# Editing a nanobody against DNA primase

The target is DNA primase from Enterobacterales, possibly just one domain of it. Every structure here, and every gain, loss or tie in binding, is computed rather than measured.

Target sequence: MAGRIPRVFINDLLARTDIVDLIDARVKLKKQGKNFHACCPFHNEKTPSFTVNGEKQFYHCFGCGAHGNAIDFLMNFDRLEFVESIEELATSHGLDVPYEAGSGPSQMERHQRQSLYQLMENLNGFLSAGSAAIQCAASTRLS

Starting nanobody: QVQLQESGGGLVQAGGSLRLSCAASGNTDSIASTGWYRQAPGKEREFVAAIAINGNTLYADSVKGRFTISRDNAKNTVYLQMNSLKPEDTAVYYCASNSRRYWGQGTQVTVSS

The two are predicted to dock like this:
Amino acid sequence: MAGRIPRVFINDLLARTDIVDLIDARVKLKKQGKNFHACCPFHNEKTPSFTVNGEKQFYHCFGCGAHGNAIDFLMNFDRLEFVESIEELATSHGLDVPYEAGSGPSQMERHQRQSLYQLMENLNGFLSAGSAAIQCAASTRLS
Amino acid sequence: QVQLQESGGGLVQAGGSLRLSCAASGNTDSIASTGWYRQAPGKEREFVAAIAINGNTLYADSVKGRFTISRDNAKNTVYLQMNSLKPEDTAVYYCASNSRRYWGQGTQVTVSS
């Protein structure tokens, strides 16, 4: 059986990843006390209820209950599967994923990921145009 | 796919304790996090606690210091230890994995005064 990723590698990736930086690149965060806040990208709202905790490396929306770490965020915001999310984090740190024997992303999966990246660049341009005028109007995102 | 099954609910007097279990089966190697939610009659479902694949935890303010989330990797089971229970903790408790992607059926917790 192949396609498994060692748990120790996943833990190392999470230790290298700052969820605040990851999320801020996609959803602009404002520091408020010890935490960071925004309108939730996972449901439609006008008042910020999305919180990112830098010490715990979690996000949480008390409006809709979305929660997670960096992997959860990539899975739910970028709509990646688990293995794709690990690949994305590994690439951002210049690391190769040490798959157990006989498995890795196919050529098709790599092309699909590149196409998704292009789509996200287009969406970021669109949302930036709207954010200055309305508190939460520009933060609606994929769930 | 991932299947989740809660257990450990029941009736308990105020001040008492319960431990809930969330057993996972299926593709359990791809669980990034597991969390607990609760829903009281007439209220919306609310976040209670979560534990990430790396062991980091997060709690709702209303349960901090009273509830503890933990995980047994060998059993693919996440636990919620609930101490100093209050009547307002009465709810159906649900576990969910990968934020809100997979859900259990729920277990009733009733705290009597």
């Amino acid at each position: 059986m192949a396609g498994r990723i060692p748990r120790v590698f996943i833990n190392d990736l999470l230790a290298r990843t700052d969820i605040v930086d990851l999320i801020d690149a996609r959803v602009k965060l404002k520091k408020q006390g010890k935490n960071f806040h925004a309108c939730c990208p996972f449901h439609n709202e006008k008042t910020p209820s999305f919180t990112v905790n830098g010490e715990k490396q979690f996000y949480h929306c008390f409006g809709c209950g979305a929660h997670g770490n960096a992997i959860d965020f990539l899975m739910n915001f970028d709509r990646l599967e688990f293995v794709e999310s690990i690949e994305e984090l590994a690439t951002s740190h210049g690391l190769d994923v040490p798959y157990e024997a006989g498995s890795g992303p196919s050529q098709m999966e790599r092309h699909q990921r590149q196409s998704l990246y292009q789509l996200m660049e287009n969406l970021n341009g669109f949302l930036s145009a709207g954010s200055a005028a309305i508190q939460c109007a520009a933060s609606t995102r994929l769930s | 796919q991932v299947q989740l099954q809660e257990s450990g609910g029941g009736l308990v007097q105020a001040g008492g304790s319960l431990r809930l279990s969330c057993a996972a089966s299926g593709n359990t190697d791809s669980i990034a996090s597991t969390g607990w939610y609760r829903q009281a009659p007439g209220k919306e479902r609310e976040f209670v606690a979560a534990i990430a694949i790396n062991g980091n935890t997060l709690y709702a303010d209303s349960v901090k210091g009273r509830f503890t989330i933990s995980r047994d990797n060998a059993k693919n089971t996440v636990y919620l230890q609930m101490n100093s229970l209050k009547p307002e903790d009465t709810a159906v408790y649900y576990c969910a994995s990968n934020s809100r992607r997979y859900w259990g059926q729920g277990t009733q917790v009733t705290v009597s005064s």

Residues are numbered sequentially along each chain, not by an antibody scheme.

In the binder's CDR1, Asp29 forms a salt bridge with target Arg4, Ser30 and Ala32 rest against target Phe82, and Ser33 hydrogen-bonds to target Asp72. In CDR2, Ile53 lies against target Arg7, Ile10 and Phe82. CDR3 makes hydrogen bonds to the target's backbone, and its Arg101 pairs with target Glu81. Framework residues Tyr37 and Phe47 meet target His67.

Each candidate is made from, and compared with, the working design, meaning the best one so far.

## A50Y/N56W

Does binding get better or worse with A50Y/N56W?

Prediction: Much worse, most likely. In CDR2, Tyr50 keeps alanine's contact with target His67, reaches Gly68 and hydrogen-bonds to Asn69 and Asp72. Trp56 leans on target Lys56 but gives up asparagine's bond to its backbone. Binder Ala52 loses target Phe58 and Asn69, suggesting that the added bulk crowds the loop. Neither edit is kept.

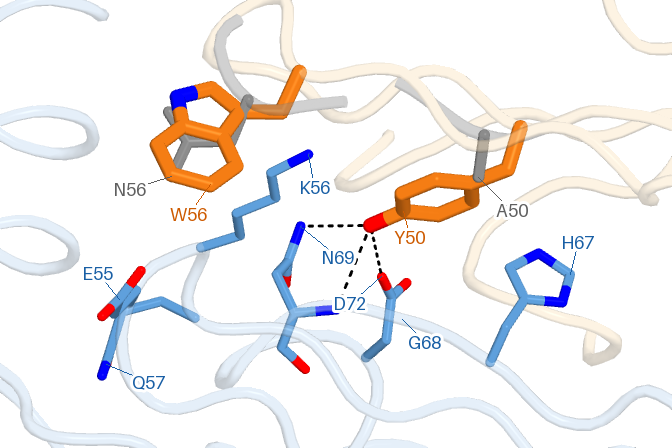
A50Y/N56W, with old side chains in gray, new ones in orange, and target residues including Lys56, His67 and Asn69 in blue. Only one of the repeated predictions is pictured each time, with dashes for its possible hydrogen bonds; the text goes by what most predictions agree on, which may be fewer bonds.

## S30A/R101T

Is S30A/R101T good or bad news for binding?

Prediction: Very bad news. Ala30 touches target Phe82 as serine does. Thr101, however, only grazes target Asn76, losing arginine's salt bridge to Glu81 and its packing and backbone bond with Met75. That loss is a plausible cause, though the edits are not separated. Both are dropped.

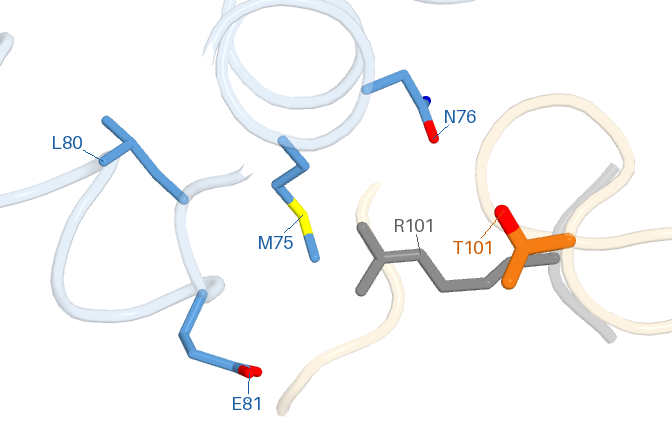
R101T beside target Met75, Asn76, Leu80 and Glu81.

## A50Y

Up, down or flat: where does A50Y alone send binding?

Prediction: Down. Tyr50 again adds target Gly68 and Asn69 to its His67 contact, and binder Ala52 again loses target Phe58 and Asn69. The ring seems to gain contacts at its neighbor's expense. The decline is milder than with A50Y/N56W, implying that Trp56 adds harm in that pair. Ala50 stays.

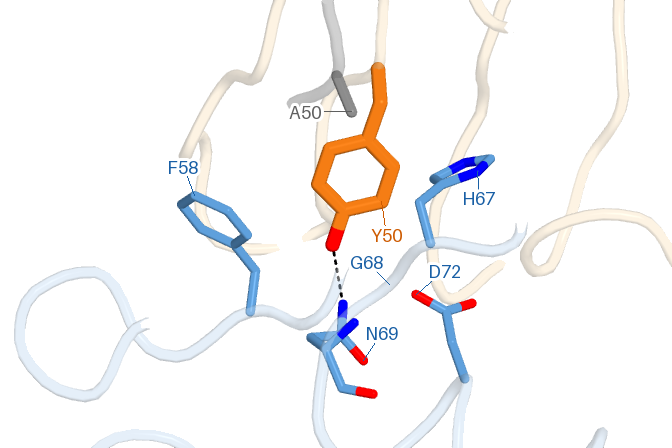
A50Y among target Phe58, His67, Gly68 and Asn69.

## A52E/L58D

Does A52E/L58D improve on the working design?

Prediction: Yes, binding improves. In CDR2, Leu58 lies against target Phe58 and His60. Aspartate keeps the first of these, forms a salt bridge with target Lys56, and touches and hydrogen-bonds to target His67. Glu52 keeps alanine's contacts with target Phe58 and Asn69, adding a hydrogen bond to the latter.

The new polar pairings appear to outweigh binder Tyr37's lost bonds to target Gly65 and His67, though this candidate cannot apportion credit. Both edits enter the working design.

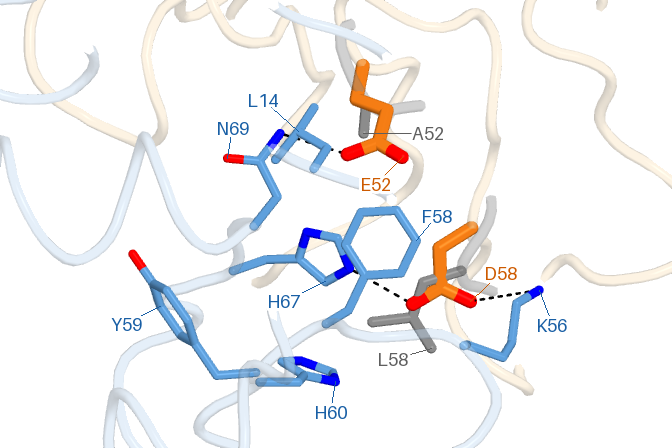
A52E/L58D with target Lys56, Phe58, His60, His67 and Asn69.

## S33R/R100M

Is binding better or worse with S33R/R100M?

Prediction: Probably far worse. Arg33 replaces serine's hydrogen bond to target Asp72 with a salt bridge and reaches target Phe58, His67 and Gly68, while binder Ala32 loses its backbone bond to target Asn69. In CDR3, Met100 leaves target Ala66 and the Cys64 backbone for Phe42 and Asn76. The lost bonds may matter more than the new charge pair. Neither edit is kept.

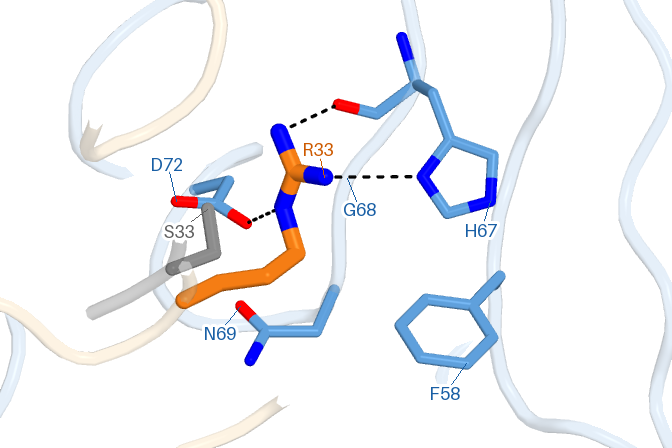
S33R near target Phe58, His67, Asn69 and Asp72.

## T57E/N98R

What kind of news is T57E/N98R for binding?

Prediction: Very bad. In the working design, Thr57 bonds through its backbone to target Lys56, while Asn98 touches target Met75 and makes a backbone bond to Asn76. The candidate cannot be placed reliably on the target, so there are no new contacts to explain the result. It is set aside.

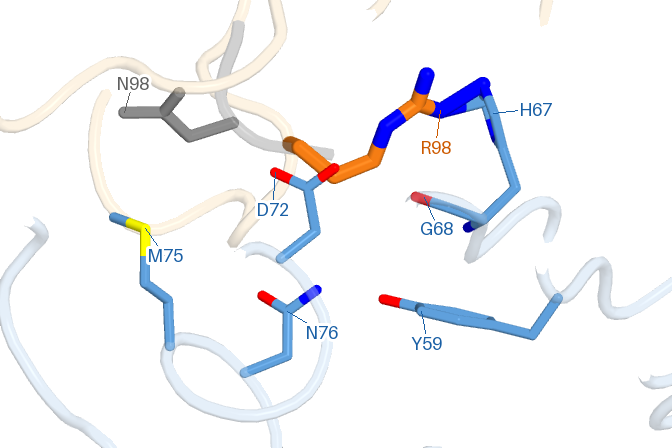
N98R with target His67, Asp72, Met75 and Asn76.

## Y102N

Does Y102N move binding up, move it down or leave it flat?

Prediction: Up. Tyr102, in CDR3, only brushes target Glu81, and asparagine has no lasting contact. Binder Arg101 gains contact with target Asn76, while binder Thr57 and Arg100 lose their bonds to target Lys56 and Cys64. These shifts do not clearly explain the gain. Y102N joins the working design.

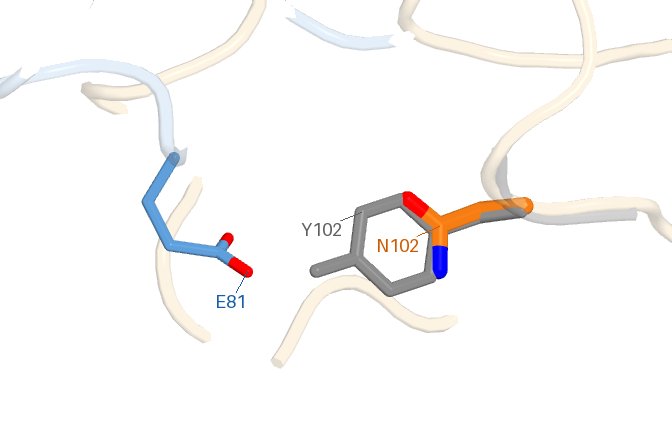
Y102N beside target Glu81.

## N27P

Compared with the working design, does N27P improve binding?

Prediction: No, it is on a par. Asn27 in CDR1 hardly reaches target Ala2, and proline finds no steady partner. This peripheral position seems to tolerate a stiffer backbone without benefiting from it. Asn27 stays.

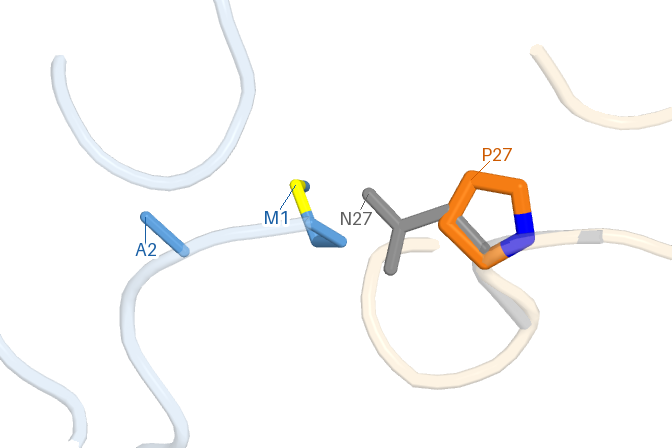
N27P near target Met1 and Ala2.

## S30T

With S30T, does binding to the target strengthen or weaken?

Prediction: Most likely neither. Threonine rests on target Phe82 just as serine does, and its extra methyl group finds no new partner. The working design is unchanged.

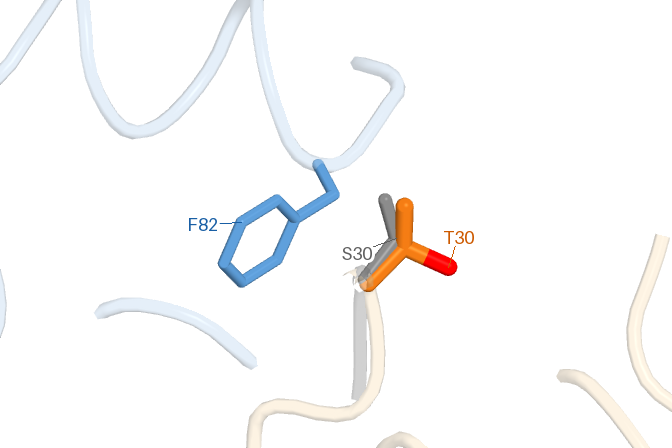
S30T beside target Phe82.

## S30V/N98V

Is S30V/N98V good or bad news for the binder?

Prediction: Very bad news for binding. Ser30 touches target Phe82 and Asn98 engages target Met75 and Asn76, but the double valine yields no trustworthy pose for comparison. Valine branches close to the backbone and could reshape either loop, although that is conjecture. Both edits are dropped.

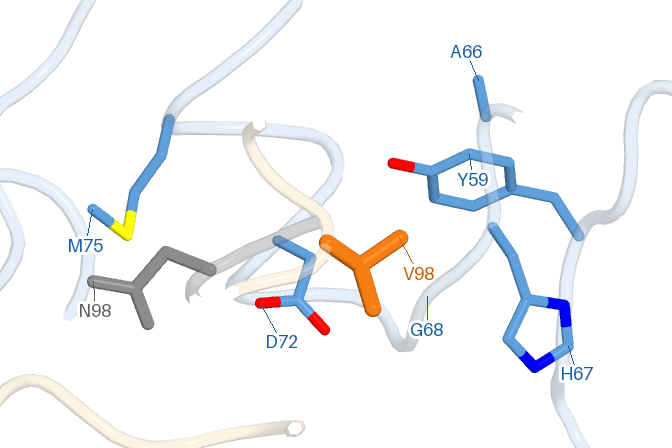
N98V with target His67, Asp72 and Met75.

## S30G

Up, down or flat: how does S30G affect binding?

Prediction: Flat. Glycine gives up most of serine's contact with target Phe82, which suggests that this side chain contributes little. Ser30 stays.

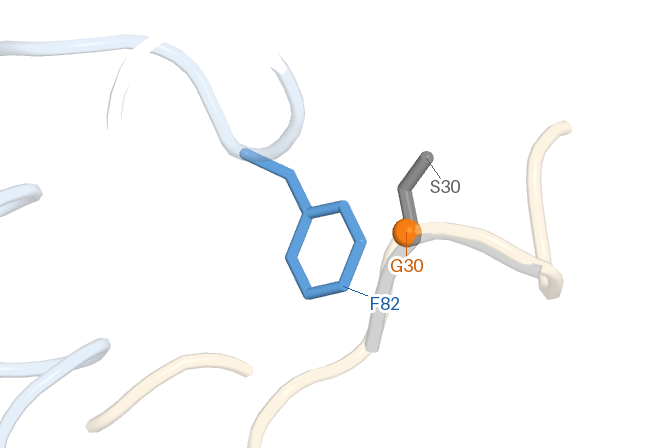
S30G beside target Phe82.

## S33T/N98D

Does S33T/N98D bind better than the working design?

Prediction: No, binding declines sharply. Thr33 preserves the hydrogen bond to target Asp72. Asp98 still touches target Met75 but loses the backbone bond to Asn76. Binder Ser99 and Arg100 gain hydrogen bonds, yet binder Ala32, Glu52 and Asn54 lose their links to target Asn69, Phe58 and Asn11, respectively. A new negative charge near target Asp72 may be unfavorable, but neither edit is isolated. Neither is kept.

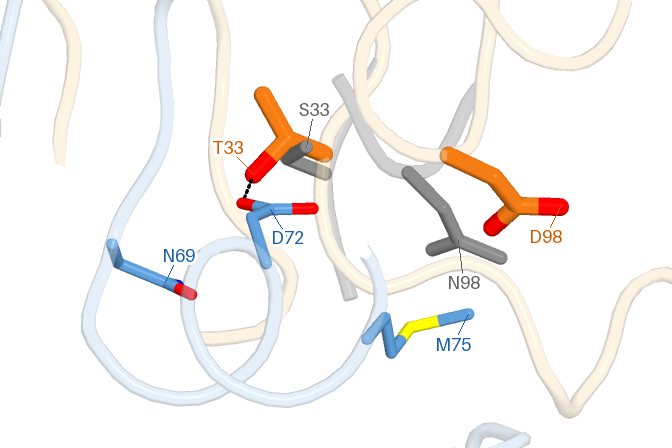
S33T/N98D among target Asn69, Asp72 and Met75.

## E52A

Does binding get better or worse when E52A restores the original alanine?

Prediction: Better, most likely. Ala52 keeps target Phe58 but gives up glutamate's packing and hydrogen bond with Asn69. Binder Asn56 now touches target Phe58, and binder Arg100 regains the target's Cys64 backbone, though Arg101 lets go of target Asn76.

Glutamate's hydrogen bond may not repay the cost of partly burying a charge. By inference, L58D is the helpful half of A52E/L58D. The working design takes Ala52 back.

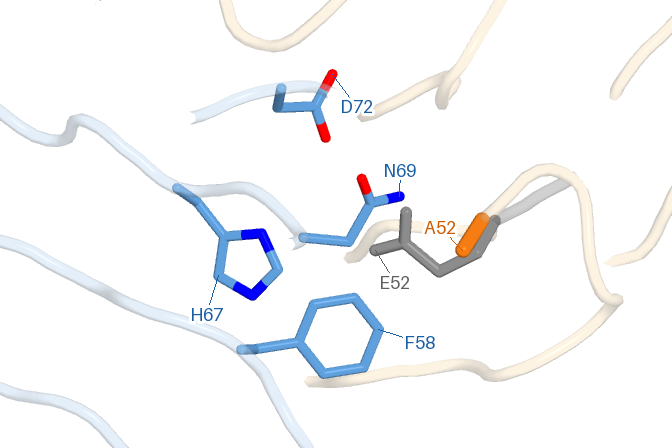
E52A with target Phe58, His67, Asn69 and Asp72.

## D29S

What kind of news is D29S for binding?

Prediction: Neither good nor bad. Serine loses aspartate's salt bridge with target Arg4 and only skims target Phe82. The bridge thus appears dispensable, perhaps because water competes for both charges. Asp29 stays.

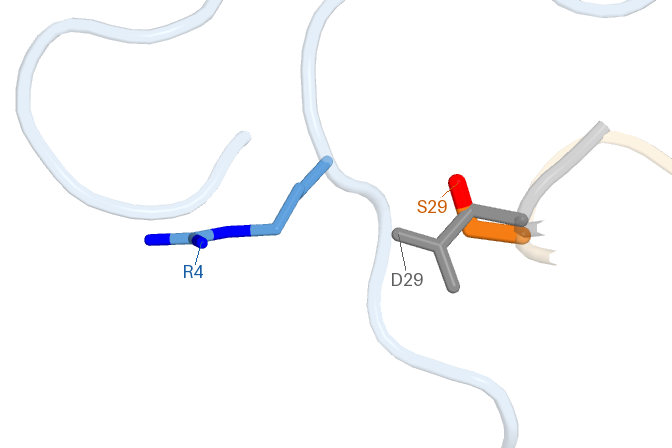
D29S near target Arg4.

## D29F

Is binding up, down or flat with D29F?

Prediction: Far down. Phe29 loses the bridge to target Arg4 and finds no stable contact, and the binder adopts a different pose. Since serine loses the same bridge harmlessly, the large hydrophobic ring is the likelier cause. The edit is dropped.

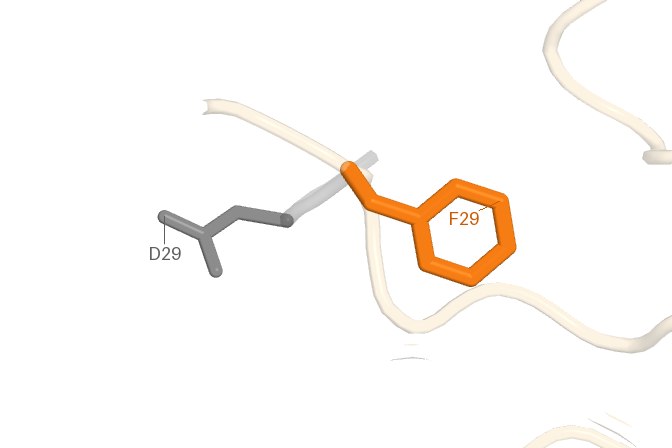
D29F, with the old binder laid onto the new pose and no target residue close enough to draw.

## I53W

Does I53W improve binding over the working design?

Prediction: No, binding falls steeply. Ile53 fits against target Arg7, Ile10 and Phe82, whereas with tryptophan no dependable placement of the binder emerges. The site may be too tight for an indole ring. Ile53 stays.

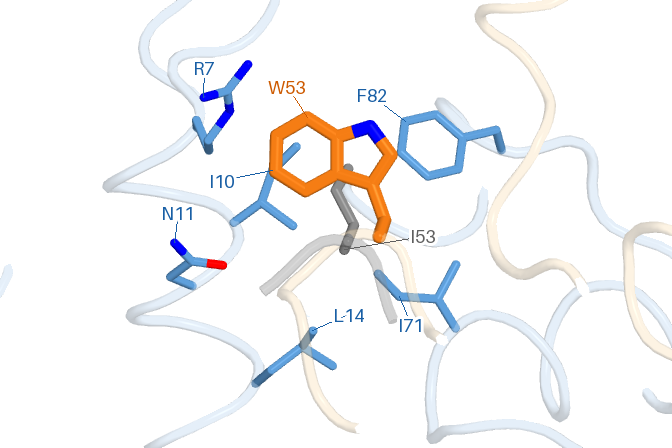
I53W among target Arg7, Ile10, Leu14 and Phe82.

## A52F/I53V

Is binding better or worse with A52F/I53V?

Prediction: Much worse, most likely. Phe52 extends beyond target Phe58 to His67, Gly68 and Asn69, and binder Tyr37 recovers its original contacts. But Val53 keeps only target Arg7, losing Ile10 and Phe82. Binder Asn54 also leaves target Asn11 and Leu14, and binder Asn56 leaves target Phe58. The larger ring, the shorter valine or both may unseat CDR2. Neither edit is kept.

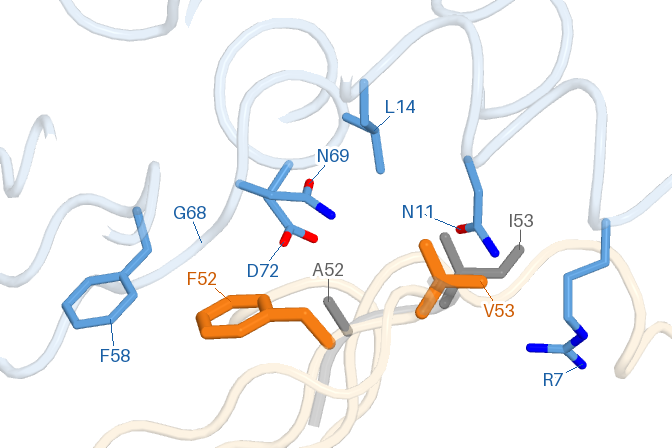
A52F/I53V with target Arg7, Asn11, Leu14, Phe58 and Asn69.

## L58D/Y102N and what the target wants

The best design overall carries L58D/Y102N. It is predicted to bind far better than the start, with a confidently modelled interface.

Final sequence: QVQLQESGGGLVQAGGSLRLSCAASGNTDSIASTGWYRQAPGKEREFVAAIAINGNTDYADSVKGRFTISRDNAKNTVYLQMNSLKPEDTAVYYCASNSRRNWGQGTQVTVSS

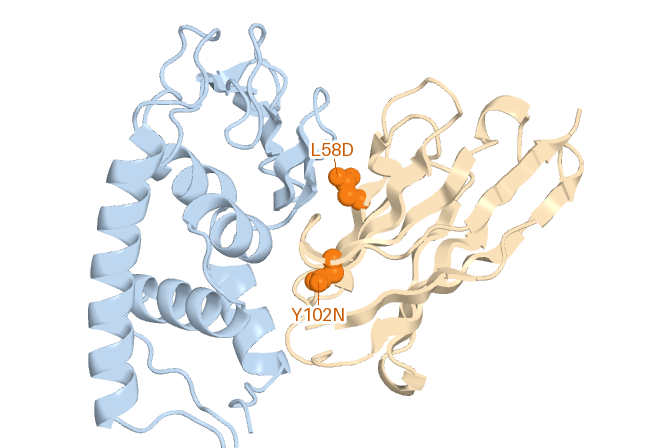
The final complex, with the target pale blue, the binder pale orange and the L58D/Y102N side chains as orange spheres.

In CDR2, the predictions favor aspartate at binder position 58, facing target Lys56 and His67, small alanines at 50 and 52, and isoleucine at 53 against target Ile10 and Phe82. In CDR1, they favor keeping Ala32's backbone bond to target Asn69 and Ser33's bond to target Asp72.

In CDR3, they favor Asn98 against target Met75, Ser99 and Arg100 bonded to the target's backbone, and Arg101 paired with target Glu81. The evidence for binder positions 33, 98, 100 and 101 comes only from paired edits, and that for 32 and 99 only from contacts. Asparagine is preferred to tyrosine at binder position 102, for unclear reasons.

Binder positions 27 and 30 tolerate the single edits tried, and 29 accepts serine. The predictions argue against aromatic bulk at 29 or in CDR2, and against gaining new contacts at the cost of the neighbors' packing and backbone hydrogen bonds.